Engineer: The target is the citrate lyase acyl carrier protein from Lutibacter, or possibly one domain of it: MEIIRKSQSGSFESSDIIILIEPVEPNSGRNIDIDSSVMLEYGTTIKELIISKLDSYNISDIHLIAKDKGALELTINARLETAIKRACNIQKATMA

The starting nanobody, numbered sequentially along its chain, is: EVQLVESGGGLVQAGGSLRLSCVASGITIEKHLMAWYRQPPGNERDWVATIIKKSTFYADSVKGRFTVSRDNAKNTLYLQMNSLEPEDTATYYCWDFDNDIWGQGTLVTVSS

This is the structural model for those sequences.
Amino acid sequence: MEIIRKSQSGSFESSDIIILIEPVEPNSGRNIDIDSSVMLEYGTTIKELIISKLDSYNISDIHLIAKDKGALELTINARLETAIKRACNIQKATMA
Amino acid sequence: EVQLVESGGGLVQAGGSLRLSCVASGITIEKHLMAWYRQPPGNERDWVATIIKKSTFYADSVKGRFTVSRDNAKNTLYLQMNSLEPEDTATYYCWDFDNDIWGQGTLVTVSS
């Protein structure tokens, strides 16, 4: 999958996370910015969840910003999924 | 002390324009995630726009009509609202994610 448009998911509420995604130039790699109100306890976990999700979709080039207010892992995964799907467009070769 | 103060709200006819300002004091907002939210009468706050560094993000309902921007020299966040519709009527709030601070809000009323 490729990131082709900006997207956002989540909210500012406690126990939630805001995910912001924007495209970058091809072969720029992953720029992942994480800020968490509970960073000491959650920062590594959030990064691992983000990397795992990006790996599963085979996304190489992205700017992803995550601003966490104590979201649970289930919430983080849901916000990531929504933001990535909103930012992606899949074009099948047989349809070209 | 950290404060955000919104201004620029008022009554405007449909199709009109307004520019909202949010002046920050006690902090420098240049590198912060800043956002505009709005609360229509009798409804919950809805996200409108976000700016972080040079990146801007918009709700689908305002995309193409509203522009968020920042003047770092004046430590001020702006929301330019064009082609206003009655459904844009709301109290508009400025928000600093990094400090978790809201402004007091400025009322925008769009008449048909």

Analyst: The structures and every effect on binding come from computation, not from experiment.

Engineer: What does F57Y do in the binder's CDR2?

Analyst: It is predicted to diminish binding. Phe57 rests against the target's Lys6, Leu20 and Glu22. Tyrosine adds only a hydroxyl, yet the candidate has no reliable pose, so the contacts can't say why.

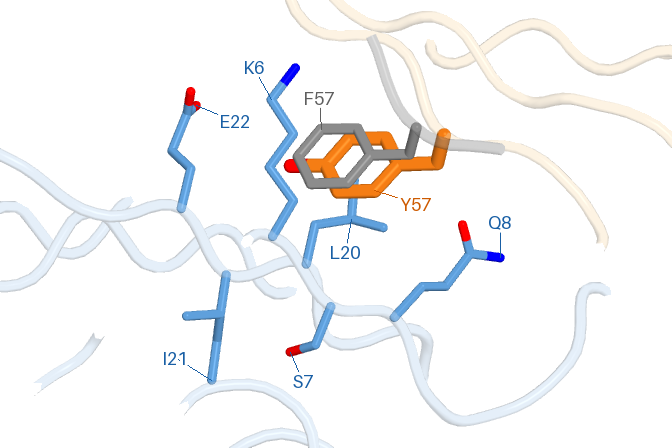
F57Y near target Lys6, Leu20 and Glu22, with the old side chain gray, the new one orange and target residues blue. Here and below, any dashes link polar atoms that lie close in one sampled model; only those that persist from model to model count as bonds in the text.

Engineer: And F57N+F97A, which reaches into CDR3?

Analyst: That ranks far worse, and the placement becomes uncertain. Besides losing the ring at 57, the binder loses Phe97, which lies against target Ile18, Lys67 and Lys69. Either smaller side chain could leave a gap.

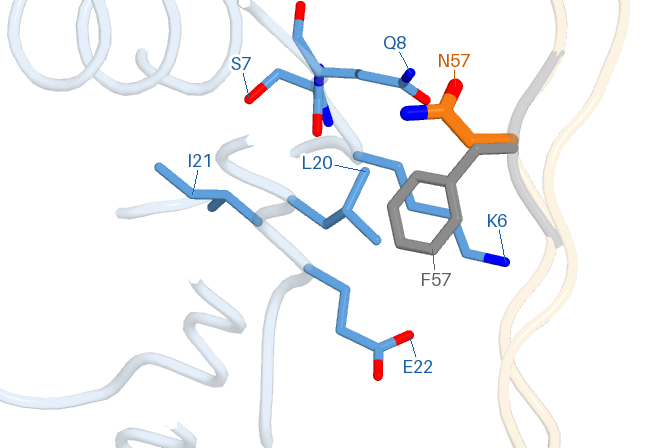
F57N, overlaid on the earlier pose, near target Lys6, Leu20 and Glu22.

Engineer: What about I52L+F97I?

Analyst: Predicted binding is reduced. Ile52 in CDR2 touches target Ile65. Both positions stay hydrophobic but change shape, and without a dependable pose neither swap can be singled out.

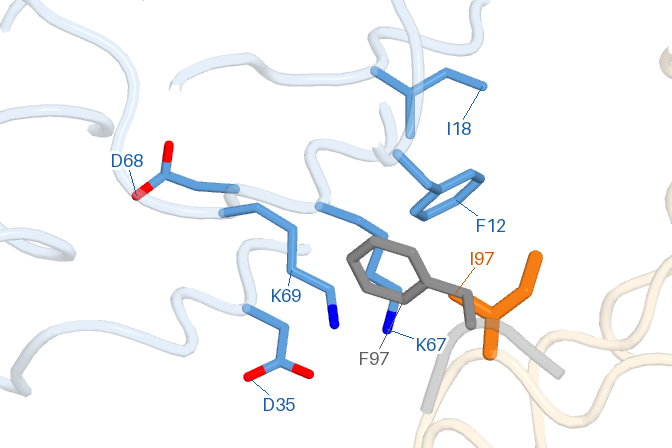
F97I beside target Ile18, Lys67 and Lys69.

Engineer: Suppose we take F97E alone.

Analyst: It is computed to be favorable and becomes the working design. Glu97 gives up the contact with target Ile18, touches Phe12 and forms salt bridges with Lys67 and Lys69. Pairing with those lysines apparently outweighs having the target's like-charged Asp35 nearby.

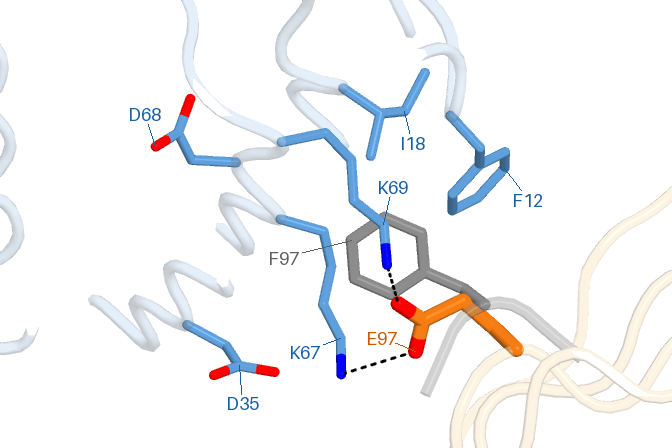
F97E among target Phe12, Asp35, Lys67 and Lys69.

Engineer: On that background, how does T50G+F57W fare in CDR2?

Analyst: The pair is predicted to be very harmful, leaving no trustworthy pose. Thr50 only grazes target Phe12 and Leu20, while Phe57 now lies on Lys6, Leu20 and Ile21. Glycine may loosen the strand, or tryptophan may be too bulky.

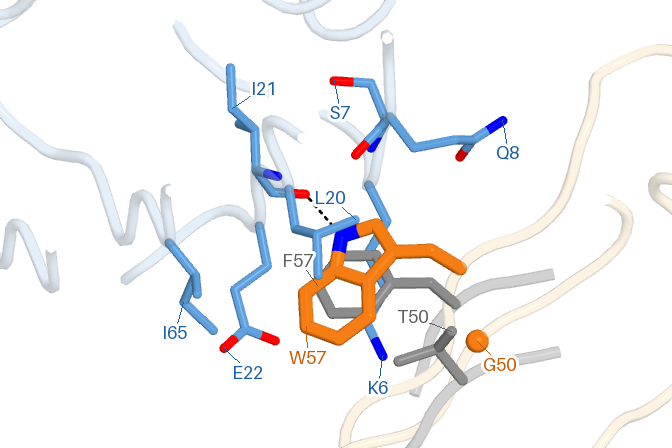
T50G+F57W near target Lys6, Leu20 and Ile21.

Engineer: And I52T+F57Y?

Analyst: This is predicted to boost binding greatly, and it becomes the working design. Position 52 leaves target Ile65, and its new threonine hydroxyl hydrogen-bonds to Glu22. Tyr57 stays against target Lys6 and Leu20 and hydrogen-bonds to the backbone of Ile21. The pose shifts too: binder Leu33 moves from target Phe12 and Lys67 to Asp33 and Ile65, and binder Tyr37 meets Phe12 as Trp95 leaves it. F57Y ranked worse earlier, which points toward Thr52, but that was before Glu97, so the credit stays shared.

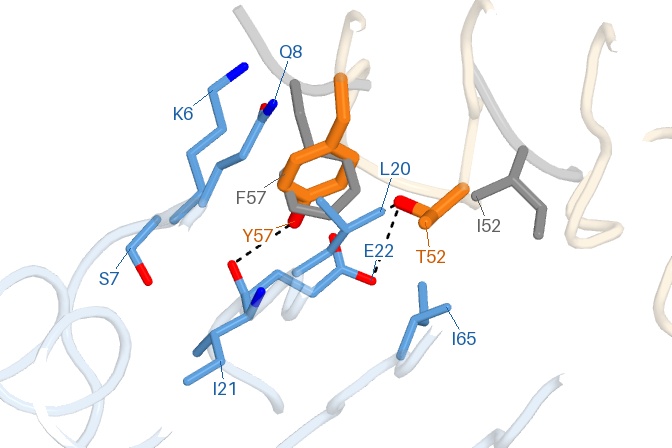
I52T+F57Y with target Lys6, Leu20, Ile21 and Glu22.

Engineer: What happens with L33R+T52H?

Analyst: Predicted binding is sharply reduced, with no settled pose. Leu33 in CDR1 sits against target Asp33 and Ile65, and arginine brings length and charge there. Histidine may be too large to reproduce Thr52's bond to target Glu22. The effects can't be separated here.

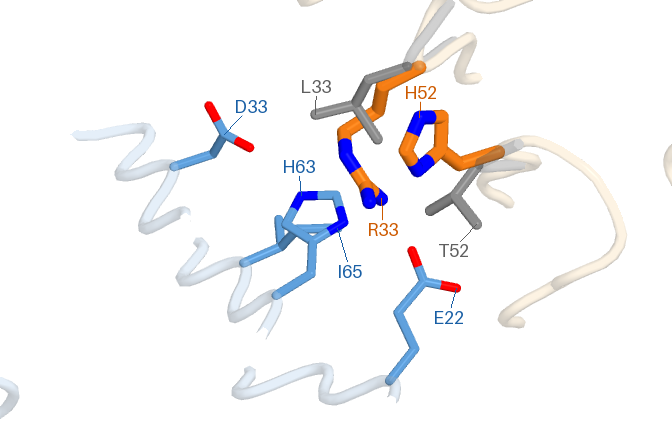
L33R+T52H, overlaid on the earlier pose, near target Glu22, Asp33 and Ile65.

Engineer: How about Y57V?

Analyst: It ranks far worse, and the pose is unresolved. Valine is probably too short to cover target Lys6 and Leu20, and it has no hydroxyl for the Ile21 backbone.

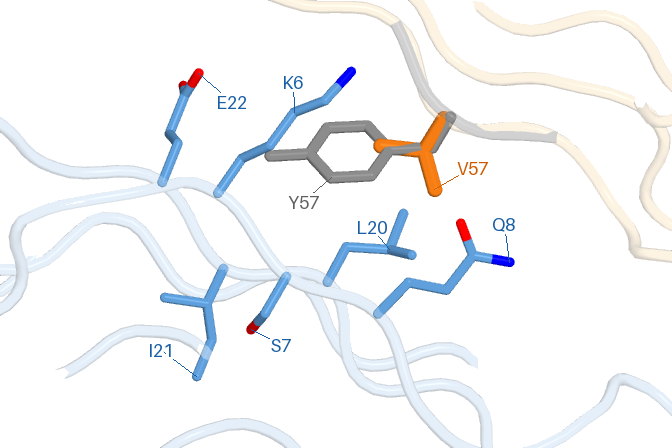
Y57V, overlaid on the earlier pose, near target Lys6, Leu20 and Ile21.

Engineer: And L33F?

Analyst: That swap is computed to be highly unfavorable. No reliable complex emerges, but a broad, rigid ring may not fit where leucine meets target Asp33 and Ile65.

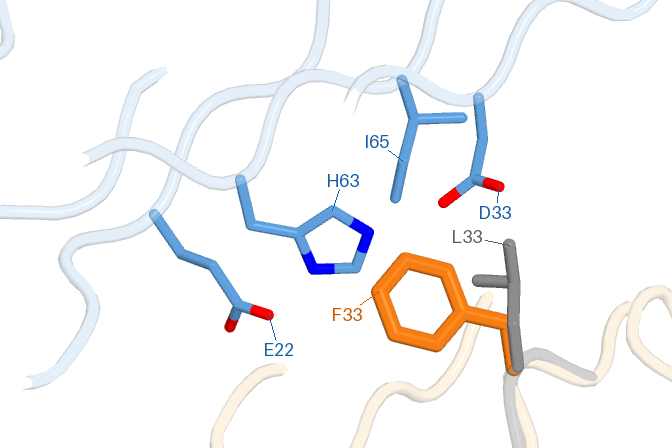
L33F, overlaid on the earlier pose, near target Asp33 and Ile65.

Engineer: Next comes T52V+N99T.

Analyst: Together they are predicted to diminish binding severely, and the placement is doubtful. Valine lacks the hydroxyl that bonds to target Glu22. Asn99 in CDR3 has no consistent target contact, so suspicion falls on position 52.

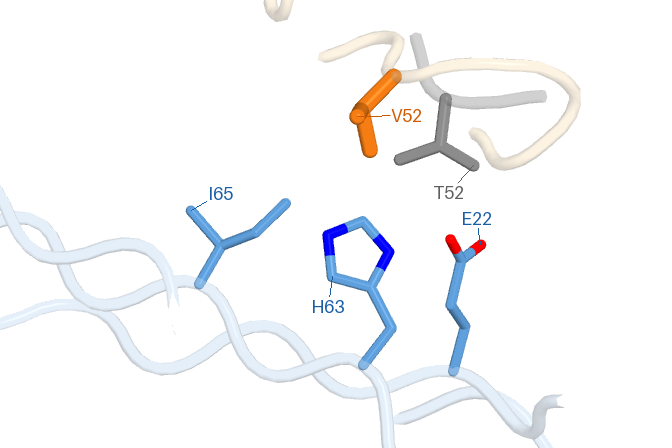
T52V near target Glu22, His63 and Ile65.

Engineer: What does K54M+Y57A give?

Analyst: It ranks much worse, without a credible pose. Lys54 in CDR2 hydrogen-bonds to the backbone of target Pro23, which methionine's side chain cannot do. Alanine also strips away the ring over target Lys6 and Leu20.

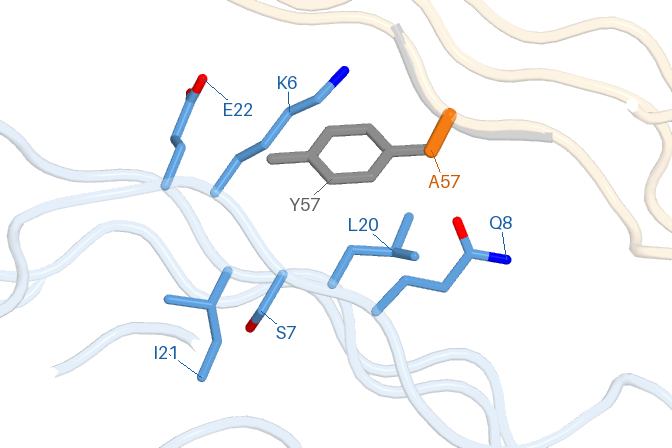
Y57A, overlaid on the earlier pose, near target Lys6, Leu20 and Ile21.

Engineer: And A35I+Y57F?

Analyst: Predicted binding is reduced. Binder Ala35 in CDR1 has no steady contact, and isoleucine only brushes target Lys67. Phe57 covers target Lys6, Leu20 and Ile21 but loses the backbone hydrogen bond. Meanwhile binder Tyr37 loses its bond to Lys67, and Glu97 comes close to target Asp35. Ile35 may disturb that charged patch, though it isn't isolated.

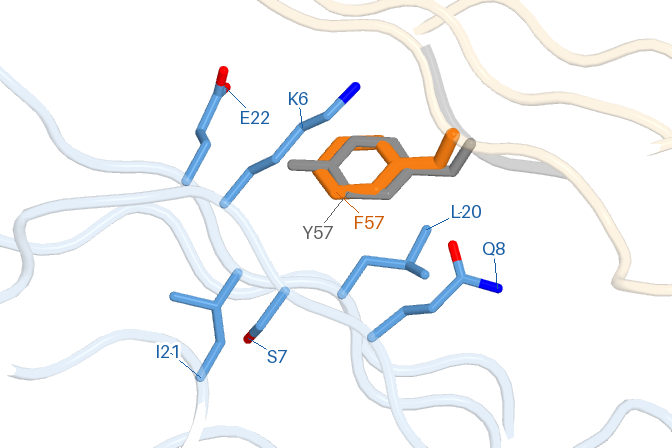
Y57F against target Lys6, Leu20 and Ile21.

Engineer: What about T52V by itself?

Analyst: It is predicted to be very harmful, with no dependable pose, so the earlier drop doesn't require N99T. Valine is nearly threonine's shape, which suggests that the hydroxyl's bond to target Glu22 is what matters.

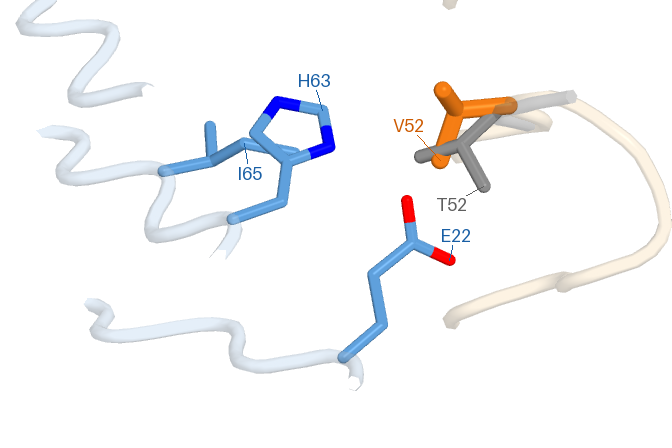
T52V, overlaid on the earlier pose, near target Glu22 and Ile65.

Engineer: How does L33F+Y57N do?

Analyst: It ranks far worse and cannot be placed reliably. L33F already does that alone, so we learn little about asparagine, although it removes the ring from target Lys6 and Leu20.

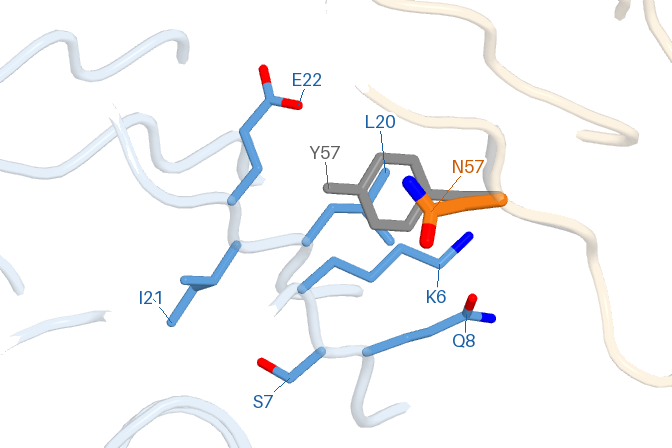
Y57N, overlaid on the earlier pose, near target Lys6, Leu20 and Ile21.

Engineer: And T50R+Y57K?

Analyst: The combination is computed to be strongly unfavorable, and its pose is uncertain. Thr50 and Tyr57 both touch target Leu20. Long, positive side chains plausibly suit that nonpolar spot poorly, especially with target Lys6 nearby.

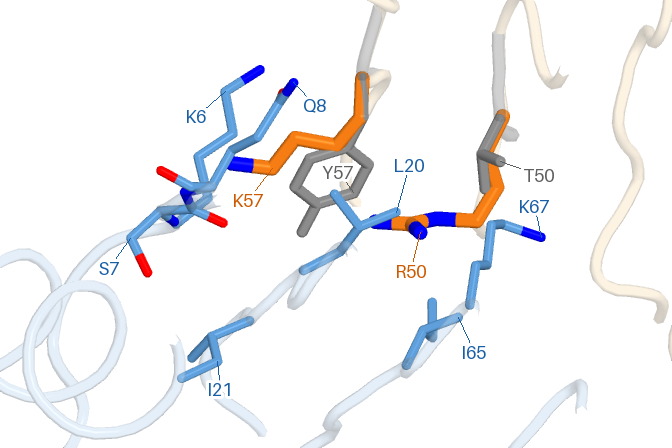
T50R+Y57K, overlaid on the earlier pose, near target Lys6, Leu20 and Lys67.

Engineer: What follows from T52V+E97K?

Analyst: Predicted binding is greatly reduced, with no firm pose. Glu97's salt bridge to target Lys67 would give way to like charges, but T52V alone is enough for a drop this large.

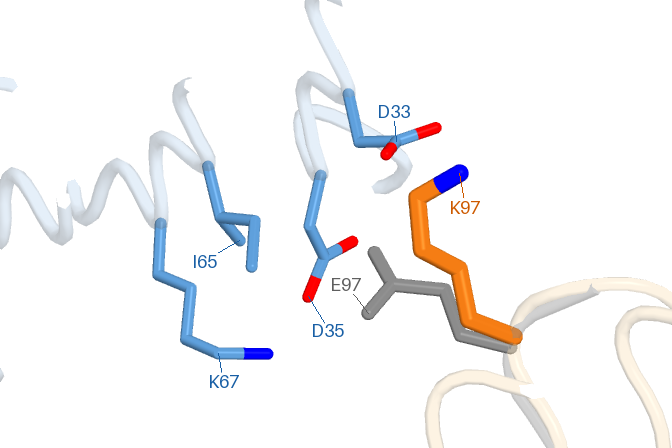
E97K, overlaid on the earlier pose, near target Asp35 and Lys67.

Engineer: And T50S+E97A?

Analyst: That is predicted to diminish binding markedly, again leaving the placement unclear. Serine trims the side chain touching target Leu20, and alanine removes the salt bridge to Lys67. The lost charge is a likely cause, though both could contribute.

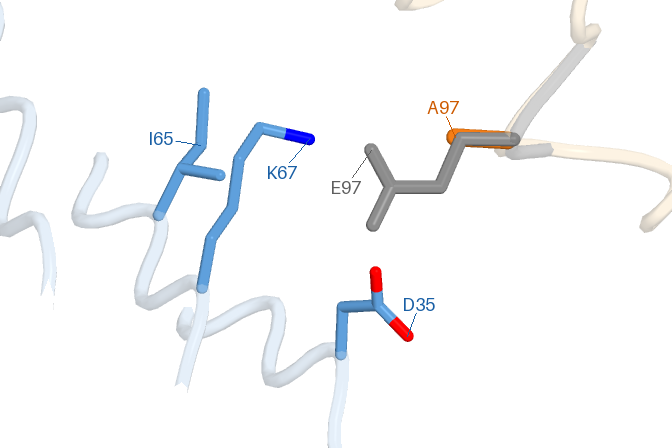
E97A, overlaid on the earlier pose, near target Asp35 and Lys67.

Engineer: What about L33R+Y57F?

Analyst: The pair is predicted to be helpful and becomes the working design. Arg33 keeps leucine's contacts with target Asp33 and Ile65 and adds salt bridges to Asp33 and Asp35, despite the positive Lys67 nearby. Phe57 trades the backbone hydrogen bond for packing on target Ile21, and binder Thr50 loses touch with Leu20. The salt bridges plausibly drive the gain, which would implicate histidine in L33R+T52H, but L33R never appears alone.

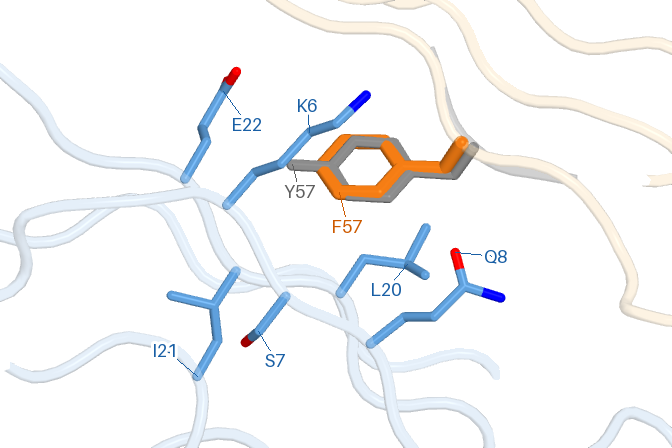
Y57F beside target Lys6, Leu20 and Ile21.

Engineer: And F57L+Y58L, both in CDR2?

Analyst: It ranks far worse, with no convincing pose. Leucine offers a smaller face to target Lys6, Leu20 and Ile21. Tyr58 bonds to target Gln8 through its backbone, which leucine could also do, so the contacts don't explain any cost there.

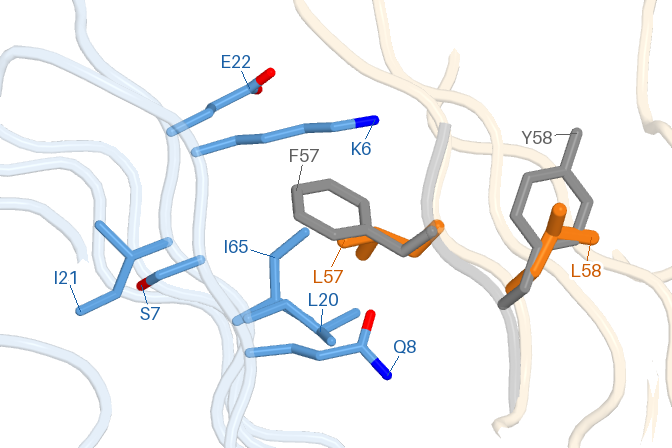
F57L+Y58L, overlaid on the earlier pose, near target Lys6, Gln8 and Leu20.

Engineer: Which candidate is best overall?

Analyst: The one carrying L33R+I52T+F97E, with position 57 back at phenylalanine. It ranks far better than the start, and its predicted interface is confident.

Its sequence is: EVQLVESGGGLVQAGGSLRLSCVASGITIEKHRMAWYRQPPGNERDWVATITKKSTFYADSVKGRFTVSRDNAKNTLYLQMNSLEPEDTATYYCWDEDNDIWGQGTLVTVSS

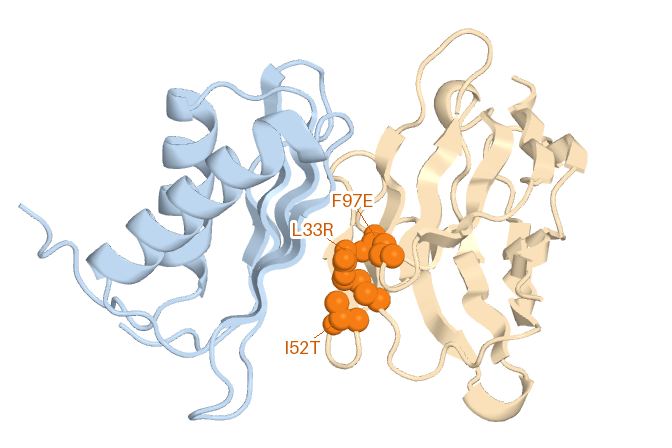
The final complex, with the target pale blue, the binder pale orange and side chains that differ from the start as orange spheres.

Engineer: So what does this target want from a binder?

Analyst: The predictions favor a small hydroxyl side chain, threonine, at binder position 52 to bond with target Glu22, and phenylalanine or tyrosine at 57 over Lys6, Leu20 and Ile21, the choice depending on the other swaps. They also favor matched charges: glutamate at 97 for target Lys67, and arginine at 33, seen to help alongside Phe57, for target Asp33 and Asp35.

Unchanged residues complete the modelled interface. In the binder's framework, Trp47 covers target Phe12, Ile18 and Leu20, Tyr37 touches Phe12 and bonds to Lys67, and Glu44 pairs with Lys69. In CDR2, Lys54 pairs with target Glu25, Ser55 bonds to Glu22, and Thr56 and Tyr58 make backbone hydrogen bonds to Lys6 and Gln8.

The predictions argue against valine at 52 or 57 and phenylalanine at 33, each very harmful alone. With less certainty, since these come in pairs, they also disfavor other nonaromatic residues or tryptophan at 57, replacing Thr50, and giving up the negative charge at 97.